The target was a DUF411 domain-containing protein from Alphaproteobacteria, possibly a single domain of it: MTSLDRRALLALLGASAAFPALARPAAAAPAPITMWRDPGCGCCTEWAKRMEAAFRRPLRIVDAPNMPAVKQAQGVPDDLRSCHTALVDGVVVEGHVPPEDVKALIARRPAGVRGLAVPGMPAGSPGMDVGHDHRQRYQVFAFSAGGKRSVFATHG

The starting design was a 92-residue minibinder: QIKMATYKNSSGSIFIKIKKKGLVQYGAPSVKKFPKSKDAKVKQVSENELVQTYPDFSVTAKRVSDNIIKVSIKKKNGKQINFGDFILQPEQ

In silico complex, binder last:
């Protein structure tokens, strides 16, 4: 057995893929959950708590002075943007995506899918569920690095 | 007094527009707006605070500087969601 084979394997996975984190071997320890948010976004923090509970993992919150740069770097389509962007095991999660949908995407690991998005802050989405009297129907979109999207789930 | 203008969070994901008769939220293009201000009681609580009360929730805009407002929703059960700071946008 040789450590050179593992280094060569990592180099081969380092090609100009859409995102370096997705090129890492699946067998490695899970990357920390990180969420970038608009400073002072309380609903983002409520969503983070729902993620921590569902994944049984701490989520690191980063107040980002330049959220547009974060979203561009993560490949979030302009019309799917929300108040926060998270990275969960190489999957981009934009906005108030139900944690169970994130789990479903990660379990499947479909080729070509960069992440999930809930654009805006629909009433009734996770972290926006302070009562149901004006609950909105909303969609979770799966998106690719090229910006193609499809409906992953519908809630409400 | 809170200026009639468009305000945007730092991410650019959420737009809040304040008009003569109240506050209107615009989100990303694919997201539903708040109910129109005509469906609400609008009250100037102070020089720096506007409260827009619907039957089952209220929306508050607080001016924290000439160019910044904070926006939040409060349900009648007292639960509150803060949306953070929104920055005055240059426009007509």
């Amino acid at each position: 057995m040789t450590s050179l084979d593992r280094r060569a394997l990592l180099a081969l996975l380092g090609a100009s893929a859409a995102f370096p984190a997705l090129a890492r071997p699946a067998a490695a320890a899970p990357a920390p959950i990180t969420m970038w948010r608009d400073p002072g976004c309380g609903c983002c923090t409520e969503w983070a708590k729902r993620m921590e509970a569902a994944f049984r993992r701490p989520l690191r919150i980063v107040d980002a002075p330049n959220m547009p740069a974060v979203k561009q770097a993560q490949g979030v389509p302009d019309d799917l943007r929300s108040c926060h962007t998270a990275l969960v095991d190489g999957v981009v999660v934009e906005g108030h995506v139900p944690p169970e949908d994130v789990k479903a995407l990660i379990a499947r690991r479909p080729a070509g899918v960069r992440g999930l998005a809930v654009p805006g802050m629909p009433a009734g989405s996770p972290g926006m569920d302070v009562g149901h009297d004006h609950r909105q129907r909303y969609q979770v979109f799966a998106f690719s690095a090229g910006g193609k999207r499809s409906v992953f789930a519908t809630h409400g | 007094q809170i200026k009639m203008a468009t305000y945007k969070n730092s991410s650019g994901s959420i737009f809040i527009k304040i008009k003569k008769k109240g506050l209107v939220q615009y989100g990303a293009p694919s997201v539903k707006k708040f109910p129109k201000s005509k469906d609400a009681k609008v009250k100037q609580v102070s020089e720096n605070e506007l409260v827009q009360t619907y039957p089952d929730f209220s929306v508050t805009a607080k001016r924290v500087s000439d160019n910044i407002i904070k926006v939040s929703i409060k349900k009648k059960n007292g639960k509150q969601i803060n949306f953070g700071d929104f920055i005055l946008q240059p426009e007509q």

The site combined target loops with short stretches of helix. In the starting model, the binder loop spanning N9 to I14 lay against target D38, M67, R81, S82, G120 and M121. Binder I81 to F83, on strand 8, met target G42, C43, M121, M128 and V130. All structures and effects on binding here were computed from a prediction of the interface, and none was measured.

Trial 1 changed F to M at position 83, where the binder's aromatic ring had rested on target C43, M121 and M128. The predicted affinity flag read flat, so the starting sequence remained the working design. The methionine kept only the contact with target M121, suggesting that a flexible nonpolar side chain could stand in for the ring.

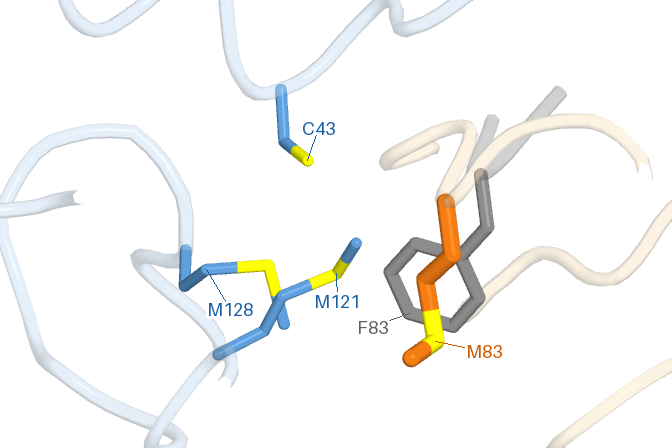
F to M at position 83, with the old side chain in gray, the new one in orange, and target C43, M121 and M128 in blue. These views use one predicted model apiece and draw its polar contacts as dashes; the text counts only contacts that most of the models share.

Trial 2 changed S to Y at position 11. This loop serine had hydrogen-bonded to target D38 through both backbone and side chain, and had touched target M67. Our calculations indicated that the substitution disfavored complex formation, and it was dropped. No reliable pose emerged. Tyrosine probably needed too much room and held its hydroxyl too far out to replace the serine's.

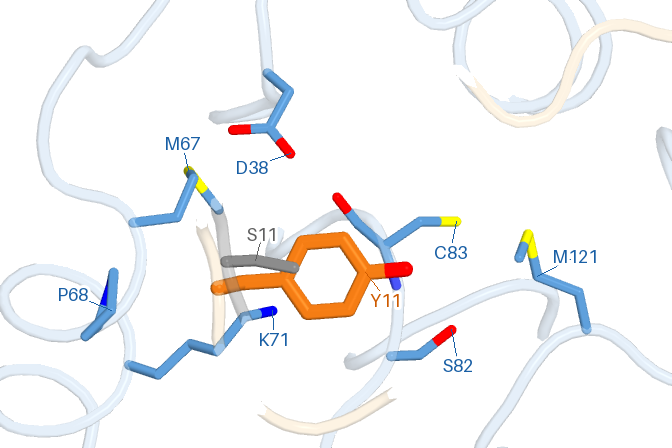
S to Y at position 11, near target D38, M67 and S82.

Trial 3 changed I to L at position 14, a loop residue lying against target G120 and M121. This left the binder's predicted hold as it was, and the working design kept isoleucine. Leucine touched only target M121, and binder N9 stopped packing against target D38. The two similarly sized nonpolar side chains appeared roughly interchangeable.

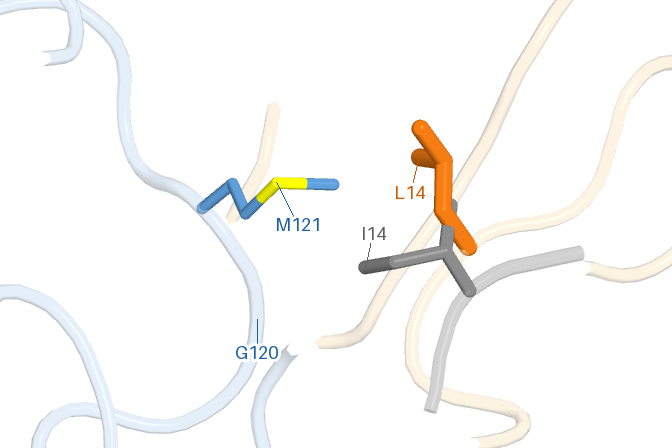
I to L at position 14, beside target G120 and M121.

Trial 4 changed S to K at position 13, where the loop serine had nestled against target R81 and S82 and hydrogen-bonded to the latter's backbone. The prediction was that recognition of the target would deteriorate, so serine stayed. The variant could not be placed with confidence. A long cationic side chain may have been hard to fit so close to the target backbone and its R81.

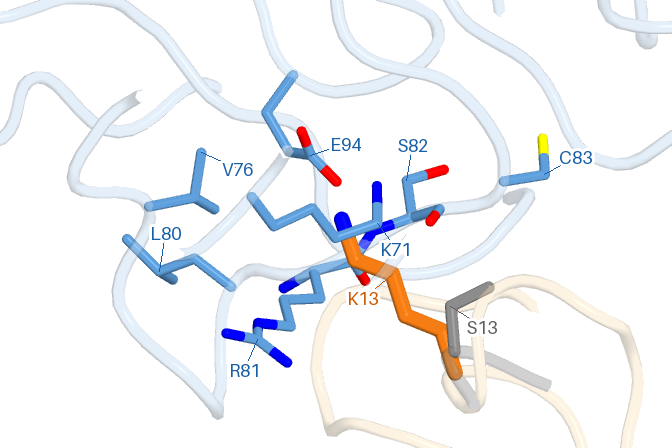
S to K at position 13, overlaid on the earlier pose near target K71, R81 and S82.

Trial 5 changed S to L at position 11, again replacing the serine that met target D38 and M67. Scored against the target, the variant showed a predicted loss in affinity and was set aside. Its binding geometry was uncertain. Together with the tyrosine result, this suggested that the position needed a small side chain able to donate a hydrogen bond.

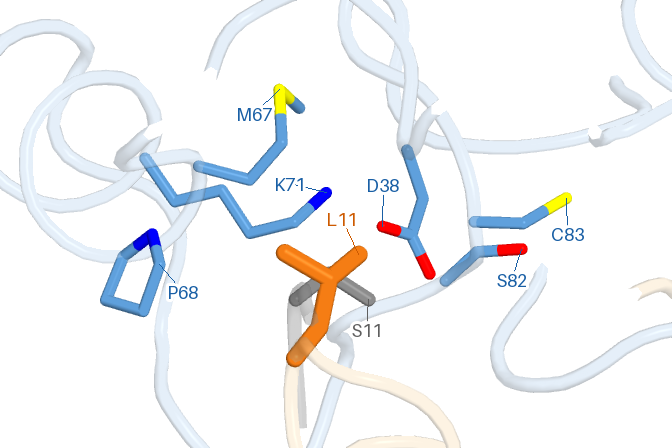
S to L at position 11, near target D38, M67 and P68.

Trial 6 changed N to E at position 9, whose loop asparagine had touched and hydrogen-bonded to target D38. The computed affinity flag pointed down, and asparagine was retained. The model gave no trustworthy arrangement of the pair. The likely cause was the exchange of a hydrogen-bond donor for a carboxylate that would repel the target aspartate.

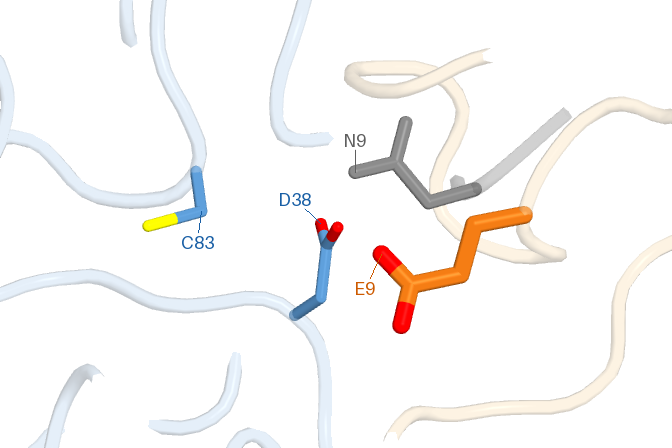
N to E at position 9, with target D38 and C83.

Trial 7 changed I to M at position 81, on strand 8, where isoleucine had contacted target C43, M128 and V130. Our calculations indicated that this was neutral toward complex formation, and it was not adopted. Methionine still reached target C43 and V130. Binder S11 gained a hydrogen bond to the backbone of target S82, while binder N82 lost its backbone bond to target C43, so gains and losses may have cancelled.

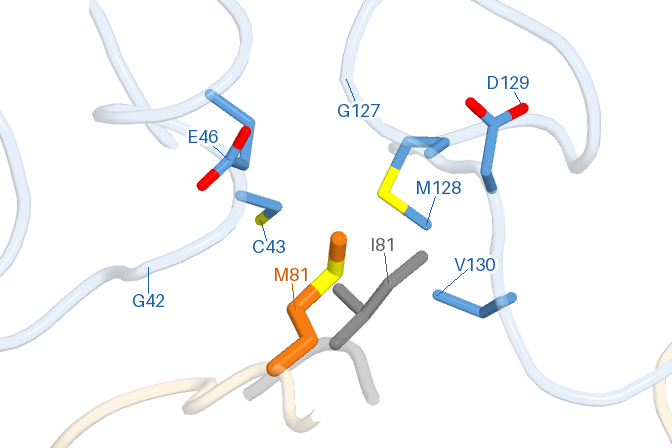
I to M at position 81, near target C43, M128 and V130.

Trial 8 changed S to T at position 30, a loop residue that had only grazed target D79 and P119. The modelled hold stayed about level with that of the working design, which went on unchanged. Threonine brushed target P119 alone, and its extra methyl group apparently mattered little at the rim of the interface.

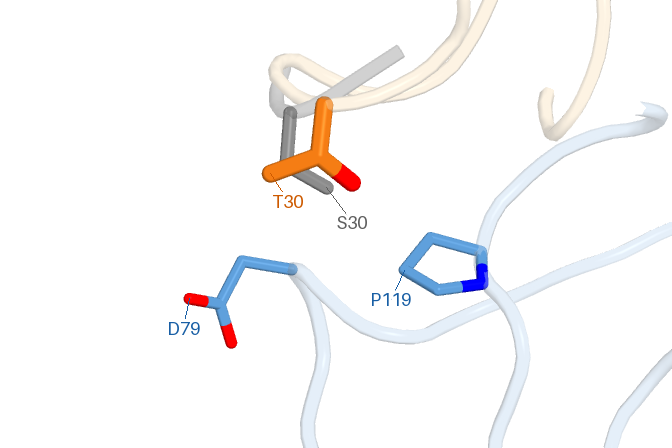
S to T at position 30, with target D79 and P119.

Trial 9 changed F to G at position 57, on strand 6, removing a ring that had leaned on target H134. Recognition of the target was predicted to improve, and the variant became the working design. Glycine made no consistent target contact. Binder I81 gained packing against target G42 and E46, while binder K79 came near the like-charged target K49. Binder N9 lost its packing on target D38, and binder S11 lost its backbone bond to that residue. Removing the ring may have let the binder settle differently, but these mixed changes did not clearly explain the gain.

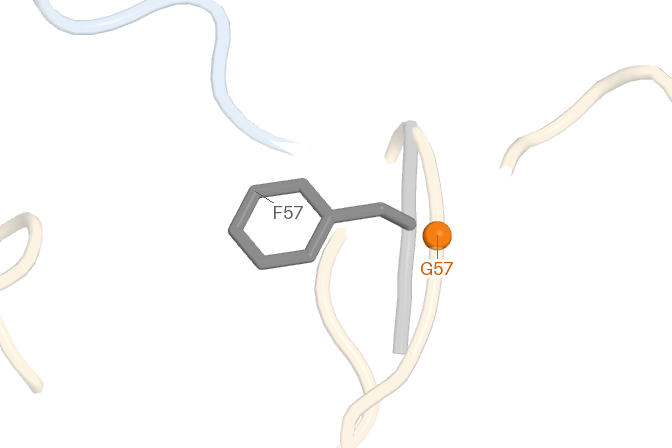
F to G at position 57, with the earlier binder overlaid on the new pose and no target residue near enough to draw.

Trial 10 changed A to D at position 28, a loop alanine in marginal contact with target G120. The variant scored as a loss in predicted affinity and was discarded. No dependable pose was found. The added negative charge may have been repelled by nearby target D78 and D79.

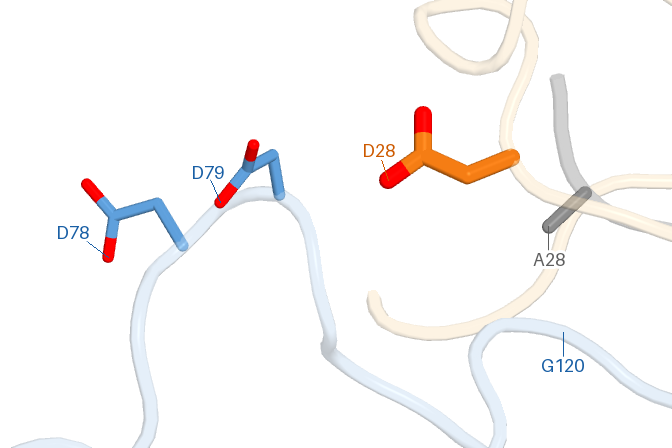
A to D at position 28, near target D78, D79 and G120.

Trial 11 changed Y to S at position 54, on strand 5, where tyrosine had made no persistent contact with the target. The predicted affinity flag went down, and tyrosine stayed. The binder's placement became uncertain, which direct contacts did not explain. The ring may have supported the binder's own fold.

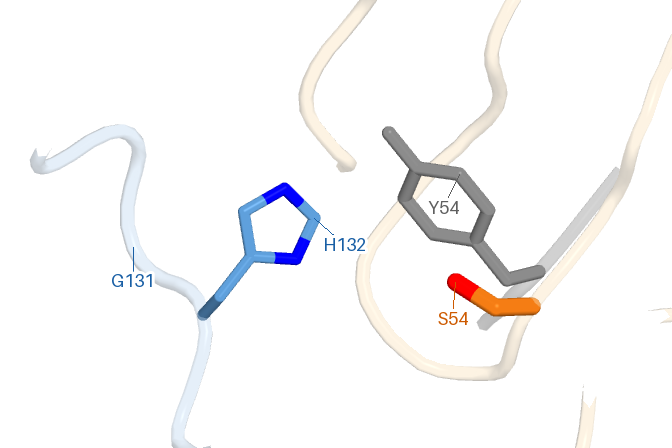
Y to S at position 54, with target G131 and H132.

Trial 12 changed K to W at position 75, on strand 7. In the working design this lysine had only skimmed target D129 and V130. Our calculations indicated that tryptophan disfavored complex formation, so it was not kept. It packed against both target residues and hydrogen-bonded to the backbone of D129, and binder K79 was no longer close to target K49. However, binder F83 lost contact with target M121. The bulky ring may have won its local contacts at the expense of the overall fit.

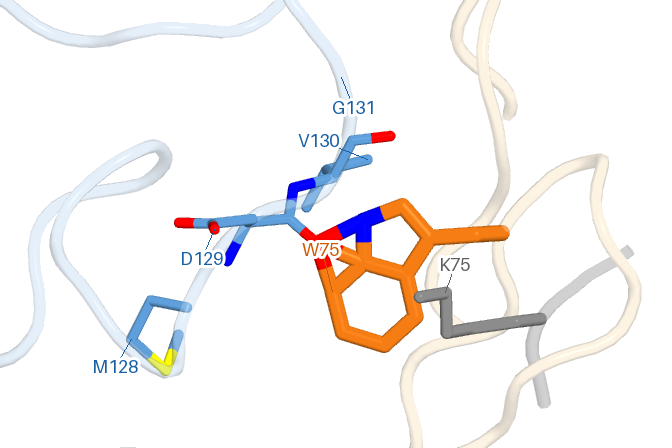
K to W at position 75, beside target M128, D129, V130 and G131.

Trial 13 changed S to F at position 13, where serine still lay against target R81 and S82 and bonded to the latter's backbone. This left the predicted hold looser, and the substitution was dropped. The model could not settle on a pose. Since both lysine and phenylalanine had fared worse here, excess size was a likelier shared cause than charge.

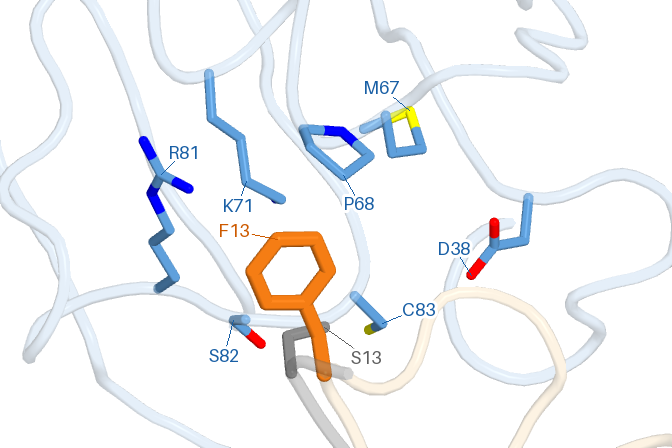
S to F at position 13, near target M67, R81, S82 and C83.

Trial 14 changed Q to M at position 25, on strand 3, where glutamine had lacked any stable target contact. Recognition was predicted to improve greatly, and the substitution joined the working design. Methionine packed against target M121, and the pose shifted. Binder N9 and S11 gained packing against target D38, and the serine recovered its backbone bond to it. Binder S13 lost its hydrogen bond to target S82, and binder I14 moved off target S82 and G120. A nonpolar side chain probably suited the target methionine better than an amide had, and the shift seemed to seat the binder loop more closely on target D38.

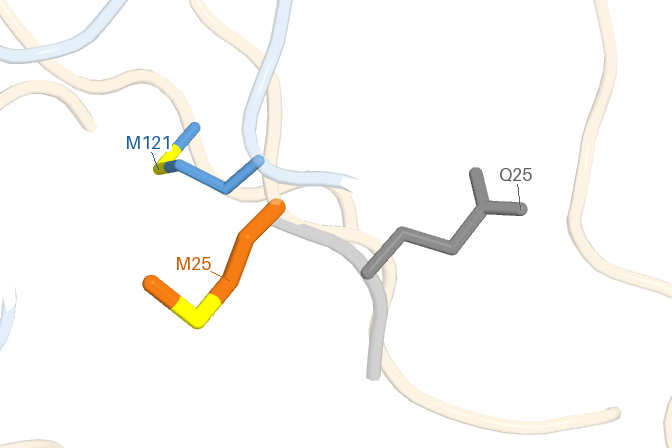
Q to M at position 25, beside target M121, with the earlier binder overlaid on the new pose.

Trial 15 changed N to P at position 82, on strand 8, whose backbone had hydrogen-bonded to that of target G42. Scored against the target, the variant showed a gain in predicted affinity and was carried forward. Proline preserved the bond and added packing against target G42, while binder A28 came to rest on target R81. Proline has no backbone NH but can still accept a hydrogen bond at its carbonyl, and its ring may have stiffened this segment in a suitable shape.

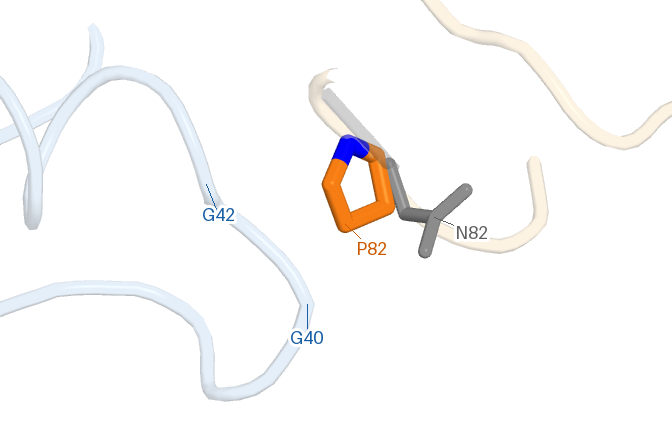
N to P at position 82, with target G40 and G42.

The best design combined F to G at position 57, Q to M at position 25 and N to P at position 82. It was predicted to bind far better than the start, with a confidently modelled interface.

Its sequence was: QIKMATYKNSSGSIFIKIKKKGLVMYGAPSVKKFPKSKDAKVKQVSENELVQTYPDGSVTAKRVSDNIIKVSIKKKNGKQIPFGDFILQPEQ

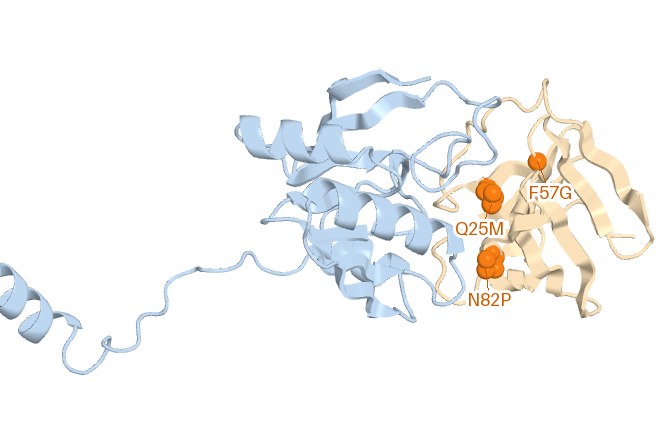
The final complex, with the target in pale blue, the binder in pale orange and the side chains that differ from the start as orange spheres.

Overall, the predictions favored compact polar residues in the binder loop facing target D38. Binder N9 and S11 supplied the hydrogen bonds, and the small S13 fitted against target M67 and C83. They also favored nonpolar cover for the target's methionines, with binder I14 and M25 on target M121 and binder I73 and F83 on target M128. Methionine at position 25 gave the largest predicted gain, whereas conservative nonpolar swaps at binder positions 14, 81 and 83 changed little.

Along strand 8, the favored design paired the backbones of binder P82 and G84 with target G42 and G40. Binder I81 packed against target G42 and E46, and binder K79 formed a salt bridge with that glutamate. Binder Y54 and D56 met the target loop from V130 to H134, with glycine preferred over phenylalanine at binder position 57. In the binder, the predictions argued against large side chains at positions 11 and 13, acidic ones at 9 and 28 near the target's aspartates, serine in place of Y54, and tryptophan at 75.